The target is a DUF3168 domain-containing protein from Paenarthrobacter.

Target sequence: MASLPSALLWLIEYLDNNLTEEVRGEVPRNRPTVFVMVTTAGGDDRTSVTAAPQLLVESWADTILNAEALARKVDGLVGAAHGVTIDGVYCKGARRFGLPYESPVPESDAARYRQLVSLTFRRTE

Starting nanobody, numbered sequentially along the chain: QVQLQESGGGLVQAGGSLRLSCAASGSDSSPFAYGWYRQAPGKQREFVAISFEKDETYAGSVKGRFTISRDNAKNTVYLQMNSLEPEDTAVYYCNVAINGQNYWGQGTQVTVSA

Folding the sequences together gives this model.
């Protein structure tokens, strides 16, 4: 029985298809000035993994205003993800926790906004 | 069905303290993340604080004065608000993420008089 694909990889591909900014699963060694990063936000409950893991989406930029603008664009794209199919995987729902919020990067001049999101999927035939 | 019970708001003089609470019930799953937001009259809702995993992040305007904390056994989040200023006057909302779902409280009024 085929398992559903990684929610992380699906969201990276979705955002990458819809943004001109680079979308990554980790901070790149040669960091772009403006980029989006998506990582798995862990849960502390084994049973919550079976439902819909949380993803952490970060919008990085050179200024707070630019990071906020990117975060608003990302927020809109996540809100529009339901109904989209990528490689046979249909997004049944996309939920945003709260609003994008400023989260300064320790020991860096980079500006960063963060948002927790969760996606649910099904396979298409 | 998830229910959120907010409490702890009220009227306080500048320099005073209040502690807000928000308890989540009605779900088999534990909350993953808790947040506090606030909305002053005529303004948009703004971020105050968030707690998920070991990460606690605060809005710059409240950092050092406000502390978010959680009691996982009670599925409850708290916001300890110290050194309150008139500019902190707002309706405060808790926001809770449970099992991929996002829930907002009804809000509790905090009023800080000069």
């Amino acid at each position: 029985m085929a398992s559903l694909p990684s929610a992380l990889l699906w969201l990276i591909e979705y955002l990458d298809n819809n943004l001109t900014e680079e979308v990554r699963g980790e901070v790149p060694r040669n960091r772009p000035t403006v980029f989006v990063m998506v990582t798995t936000a862990g849960g502390d409950d084994r049973t919550s993994v079976t439902a819909a893991p949380q993803l952490l989406v970060e919008s990085w930029a050179d200024t707070i205003l630019n990071a906020e603008a990117l975060a608003r664009k990302v927020d809109g794209l996540v809100g529009a993800a339901h109904g989209v199919t990528i490689d046979g995987v249909y997004c049944k729902g996309a939920r945003r926790f709260g609003l994008p919020y400023e989260s300064p990067v320790p020991e860096s001049d980079a500006a960063r906004y963060r948002q927790l999101v969760s996606l649910t999927f099904r396979r298409t035939e | 069905q998830v229910q959120l019970q907010e409490s702890g708001g009220g009227l306080v003089q500048a320099g005073g303290s209040l502690r807000l609470s928000c308890a989540a019930s009605g779900s088999d799953s534990s909350p993953f993340a808790y947040g506090w937001y606030r909305q002053a009259p005529g303004k948009q809702r703004e971020f105050v604080a968030i707690s998920f995993e070991k990460d606690e992040t605060y809005a710059g305007s409240v950092k050092g004065r406000f502390t978010i904390s959680r009691d996982n056994a009670k599925n409850t989040v708290y916001l300890q608000m110290n050194s309150l200023e008139p500019e902190d006057t707002a309706v405060y909302y808790c926001n809770v993420a449970i099992n991929g779902q996002n829930y907002w409280g009804q809000g509790t009024q905090v009023t800080v008089s000069a």

All structures and outcomes here are computed predictions, and none has been tested in the laboratory.

## Variant 1: S30T/F32L/T57N

With S30T/F32L in CDR1 and T57N in CDR2, predicted affinity is lower than for the starting design, which remains the reference. There, the binder's F32 packs against target A41, G42, Q54 and L116, T57 meets target Y101 and S103, and S30 makes no stable contact. The variant has no reliable pose, so the cause is unclear.

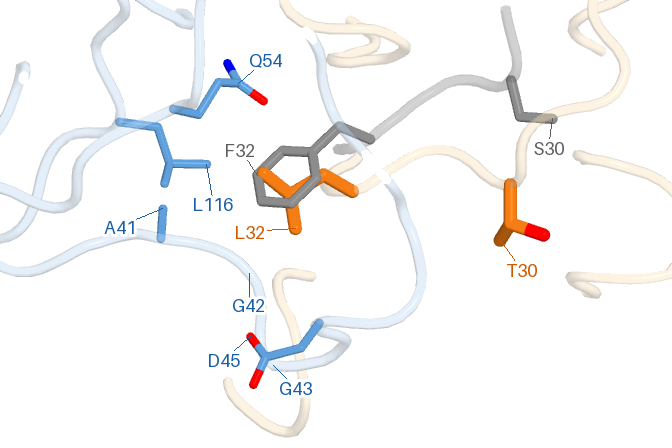
F32L and S30T near target A41, G42, Q54 and L116, with old side chains gray, new ones orange and target residues blue. Here and below, any dashes link polar atoms that lie close in one sampled model; the text goes by what most predictions agree on, which may be fewer bonds.

## Variant 2: F52W

F52W in CDR2 sends computed binding up, and the variant becomes the reference. Tryptophan keeps phenylalanine's packing on target strand residues L56 and L116, reaches A41 and hydrogen bonds to Y101. Its larger ring and NH donor probably suit a greasy patch with a polar rim. The binder's D55 also gains hydrogen bonds to target Y101 and S103, although E53 loses its bond to the target's G42 backbone.

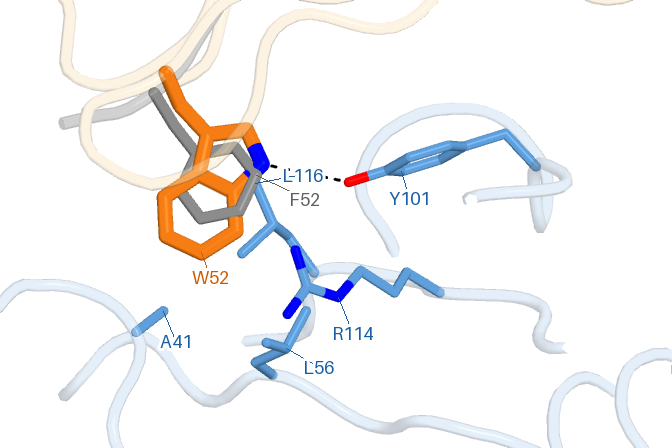
F52W with target A41, L56, Y101 and L116.

## Variant 3: F32T/A33V

The predicted effect of F32T/A33V is strongly negative. Threonine removes the aromatic ring lying against target A41, Q54 and L116, while valine adds a branch where alanine touches target F97. Either could disturb CDR1, but no dependable pose shows how. The reference stays.

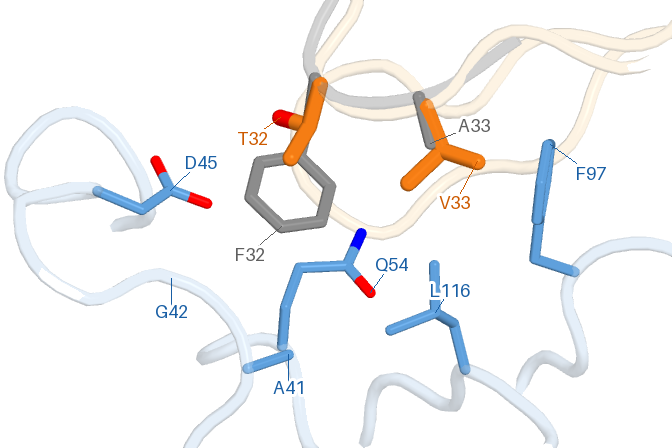
F32T and A33V overlaid on the reference pose, near target A41, Q54, F97 and L116.

## Variant 4: D55E/Q101E

Predicted affinity is higher with D55E/Q101E, and both edits are carried forward. In CDR3, E101 turns glutamine's hydrogen bond with target R95 into a salt bridge. In CDR2, the longer E55 keeps the salt bridge to target R114 and the contacts with Y101, but releases S103. The new charge pair is a plausible source of the gain, though neither edit is tested alone.

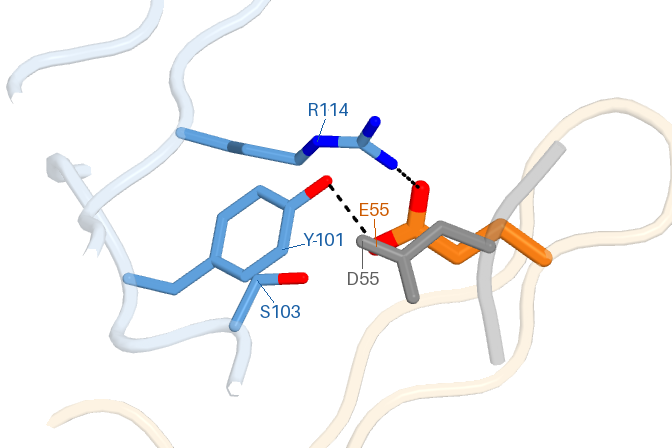
D55E with target Y101, S103 and R114.

## Variant 5: F32Y/N102G

Computed binding goes down with F32Y/N102G, leaving the reference unchanged. Tyrosine adds a hydrogen bond to the target's A41 backbone but loses L116. In CDR3, glycine gives up asparagine's bond to the target's R96 backbone and only grazes F97, where asparagine packs. These losses may outweigh the added bond.

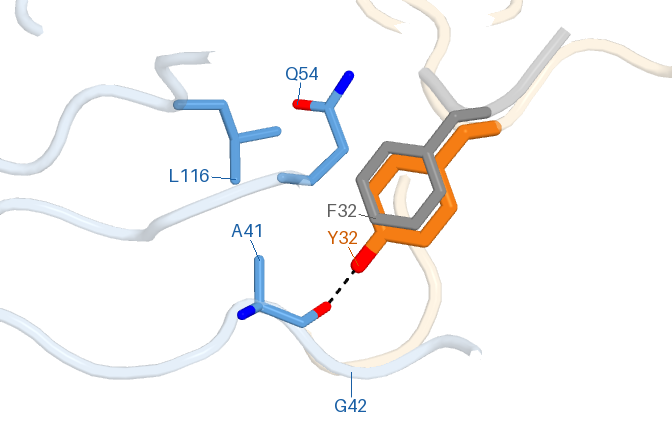
F32Y with target A41, G42, Q54 and L116.

## Variant 6: E55I

E55I alone makes predicted affinity much lower, and is dropped. Glutamate forms a salt bridge with target R114 and both packs against and hydrogen bonds to Y101, whereas isoleucine holds no lasting contact. This site appears to need a side chain that can accept hydrogen bonds and balance the arginine's charge.

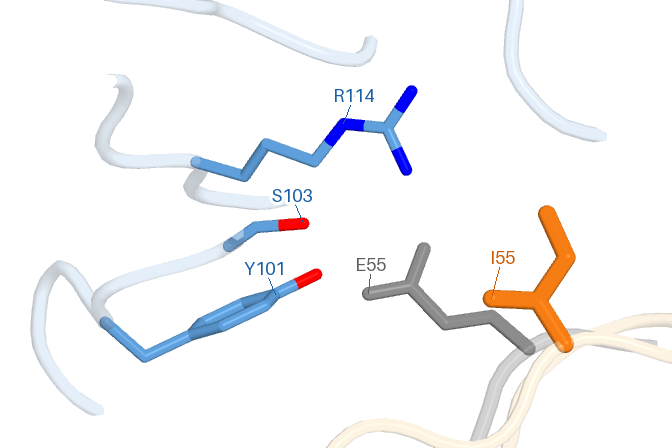
E55I with target Y101, S103 and R114.

## Variant 7: F32Y/T57N

For F32Y/T57N the predicted effect is negative, so the reference stands. Y32 retains target Q54 but loses phenylalanine's contacts with A41 and L116. N57 trades threonine's packing on target Y101 for a hydrogen bond to the E102 backbone. One polar contact seems poor compensation for the lost packing.

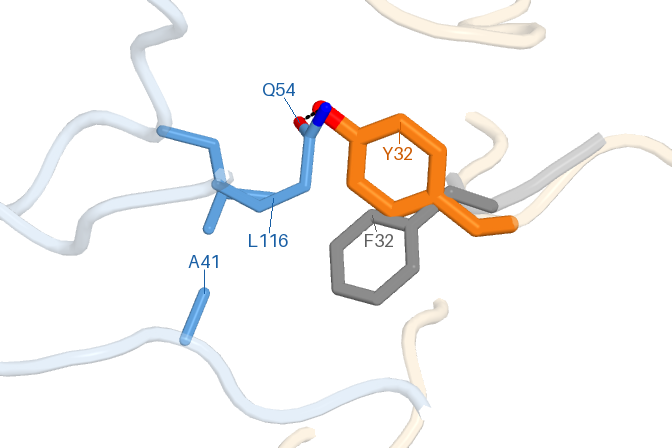
F32Y with target A41, Q54 and L116.

## Variant 8: A33F/Y34M/W52F

Combining A33F/Y34M/W52F sends computed binding sharply down, and none of the edits is kept. W52F undoes an earlier gain by removing the donor for target Y101. A33F puts a bulky ring where alanine meets target F97, which the binder's Y34 only brushes. Crowding is possible, but the pose is too uncertain to confirm it.

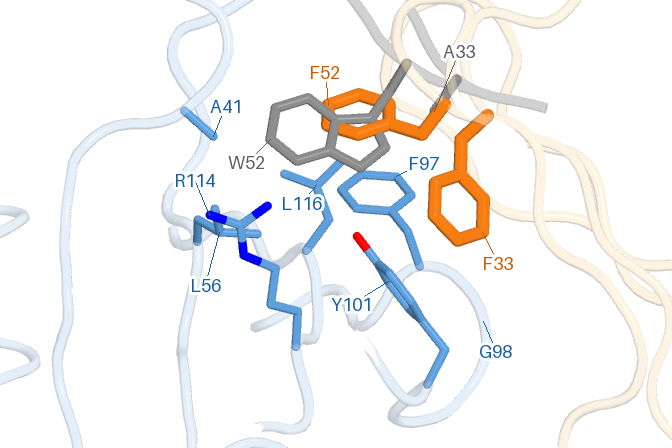
W52F and A33F near target L56, F97, Y101 and L116.

## Variant 9: F32Y/K54T

Predicted affinity is lower for F32Y/K54T, and the reference holds. Y32 keeps target A41, Q54 and L116 and adds G42 and G43. Neither lysine nor threonine at binder position 54 in CDR2 engages the target consistently. The contacts do not explain the decline.

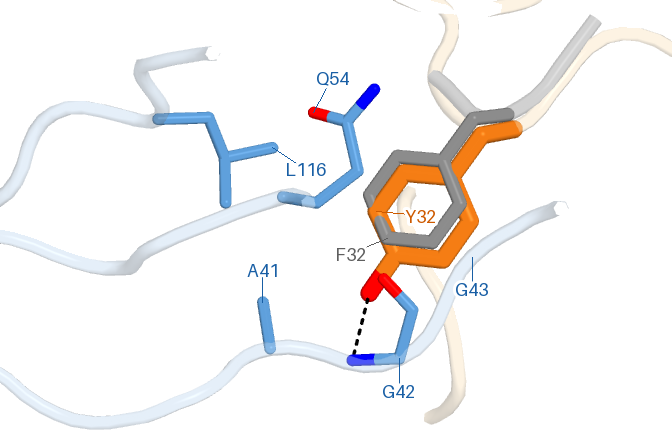
F32Y with target A41, G42, G43, Q54 and L116.

## Variant 10: F32Y/K54T/T57N

F32Y/K54T/T57N has a large negative predicted effect and is set aside. N57 packs on target Y101, as threonine does, and bonds to the E102 backbone, while T54 stays out of contact. Y32 touches target G42 and Q54 but loses A41 and L116. That loss may contribute, though variant 7 shares it and falls less.

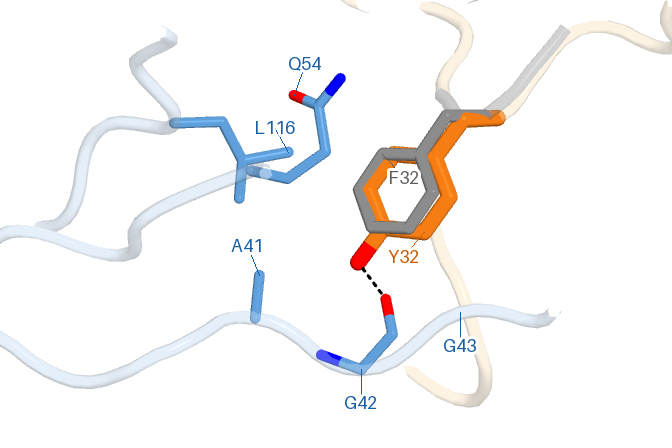
F32Y near target A41, G42, Q54 and L116.

## Variant 11: T57S/G100R/N102L

Computed binding goes far down with T57S/G100R/N102L, so the reference is retained. Serine lacks the methyl group of T57, which packs on target Y101. In CDR3, arginine brings bulk and positive charge close to target R95, and leucine removes the amide of N102, a residue that bonds to the target's R96 backbone. Each is a possible liability, and no reliable pose separates them.

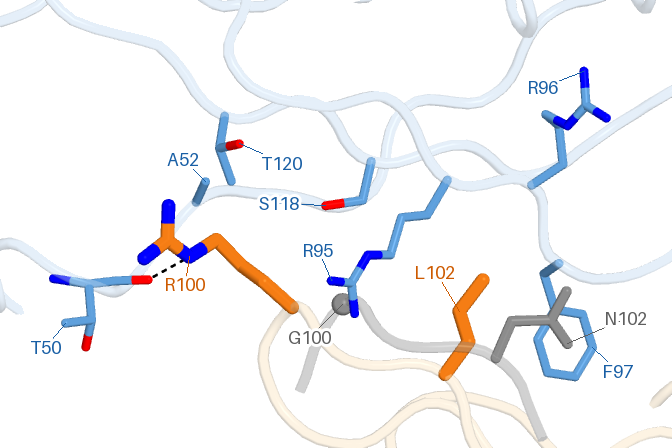
G100R and N102L near target R95, R96 and F97.

## Variant 12: F32Y/A33L/T57N

With F32Y/A33L/T57N, predicted affinity is higher, and this variant becomes the reference. It differs from variant 7 only by A33L, so leucine makes the difference in this background.

Where alanine touches target F97, L33 packs on L116. Y32 now lies against target R46 and hydrogen bonds to Q54, while N57 only skims the target loop from Y101 to P104. Leucine plausibly takes over the hydrophobic contact with L116, freeing tyrosine for polar partners.

The framework also gains contacts: R45 packs on target L99 and bonds through its backbone to R72, and F47 meets target E102. The binder's I50 and N95 lose their packing on target F97, and W52 loses A41.

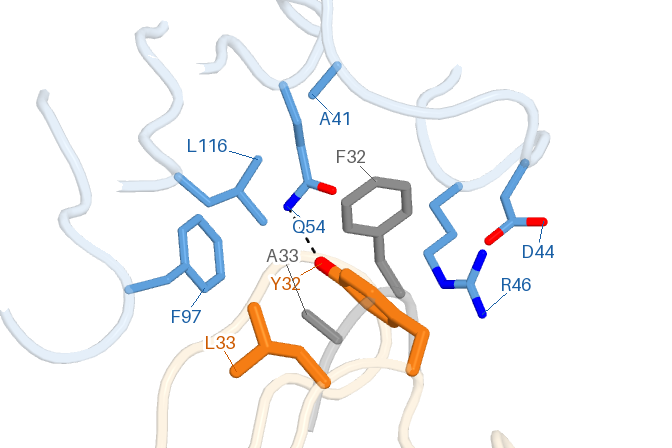
F32Y and A33L with target R46, Q54, F97 and L116.

## Variant 13: L33I/N57L/A59Y

The predicted effect of L33I/N57L/A59Y is heavily negative, and the reference is unchanged. Isoleucine branches closer to the backbone than leucine and may fit target L116 less well. The two CDR2 edits place larger, greasier groups where the binder only lightly touches the loop around target E102. With no trustworthy pose, both explanations remain tentative.

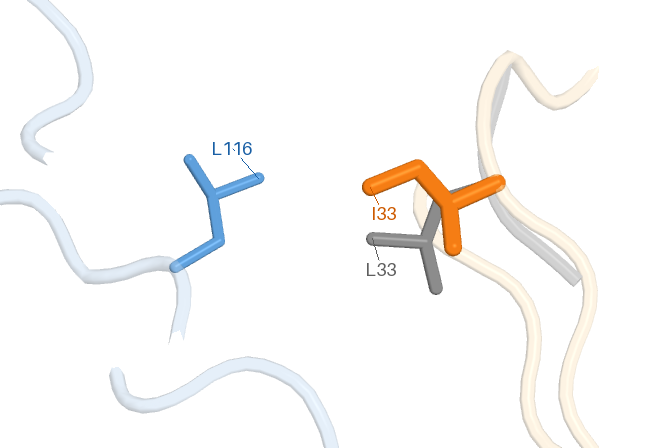
L33I overlaid on the reference pose, beside target L116.

## Variant 14: I50M

I50M in CDR2 sends computed binding steeply down and is discarded. Methionine still packs on target Y101, but the binder's W52 and E55 both lose their hydrogen bonds to that tyrosine, and E55 its packing too. New packing of W52 on target A41 and N57 on Y101 does not compensate. The compact isoleucine may hold Y101 in place for its other partners.

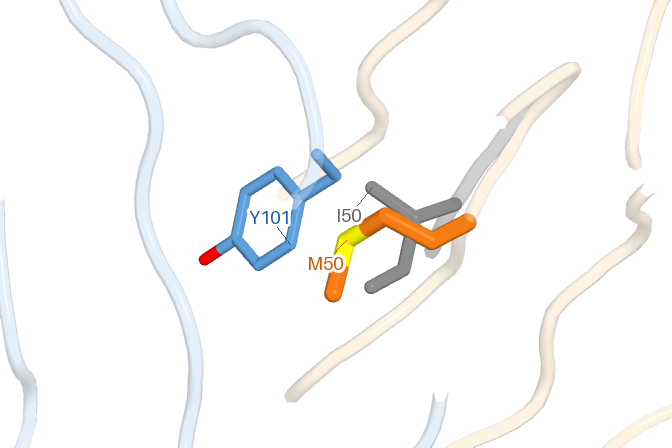
I50M with target Y101.

## Variant 15: Y32D/N57T/N102L

Predicted affinity is far lower with Y32D/N57T/N102L, so the reference stays. Aspartate removes the ring that meets target R46 and Q54 and puts negative charge near target D44. Leucine replaces an asparagine that packs on target F97 and now bonds to the G98 backbone. N57T restores the starting residue. The pose is unreliable, and no single edit can be blamed.

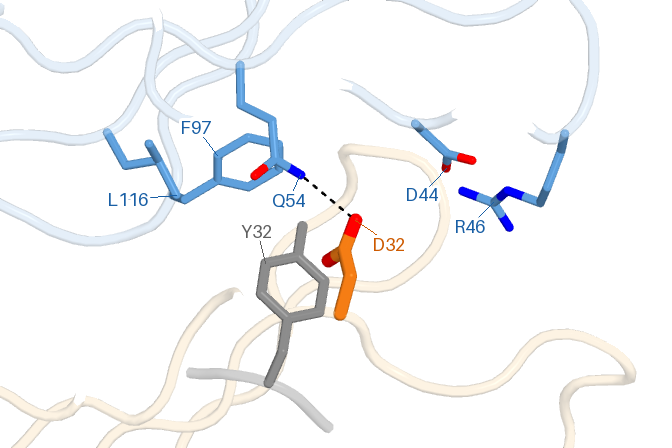
Y32D near target D44, R46 and Q54.

## Variant 16: E55R/Y58N

E55R/Y58N takes computed binding a long way down and is not kept. Arginine replaces the salt bridge partner of target R114 with a like charge, while the binder's Y58 has only a glancing contact with target E102 to lose. Repulsion would agree with the result for E55I, but the edits are paired and the pose is uncertain.

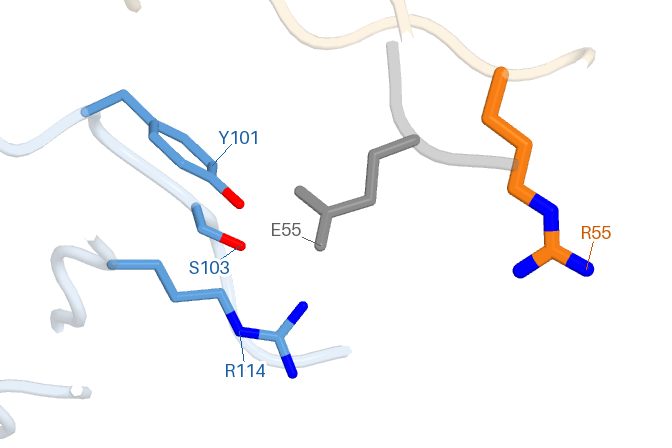
E55R overlaid on the reference pose, near target Y101, S103 and R114.

## What the predictions favor

The best design is variant 12, which carries F32Y/A33L/F52W/D55E/T57N/Q101E relative to the start. Its predicted affinity is much higher than the starting design's, and its interface is modelled with confidence.

Final sequence: QVQLQESGGGLVQAGGSLRLSCAASGSDSSPYLYGWYRQAPGKQREFVAISWEKEENYAGSVKGRFTISRDNAKNTVYLQMNSLEPEDTAVYYCNVAINGENYWGQGTQVTVSA

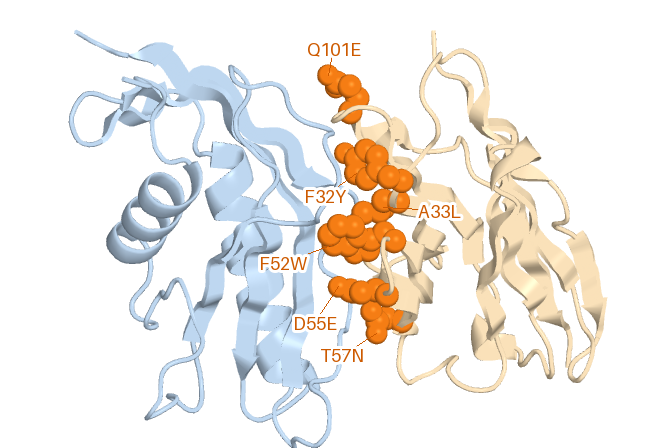
The final complex, with the target pale blue, the binder pale orange and side chains that differ from the start as orange spheres.

The predictions favor hydrophobic cover for target L56 and L116, supplied by the binder's W52 and L33. Binder position 32 does best with an aromatic ring, and tyrosine appears in an improved variant only alongside L33. Around target Y101, the favored arrangement is isoleucine at binder position 50, with hydrogen bonds from W52 and E55.

Acidic side chains at binder positions 55 and 101 complement target R114 and R95. The target's stretch from F97 to L99 is held by N95, A97 and N102 in CDR3 and by framework residues Y37, R45 and W104, through packing and hydrogen bonds to its backbone.

The clearest edits to avoid are I50M and the loss of the acid at binder position 55. Non-aromatic residues at 32, replacements for N102, and arginine facing the target's arginines also accompany lower predicted affinity, though only in combination with other edits.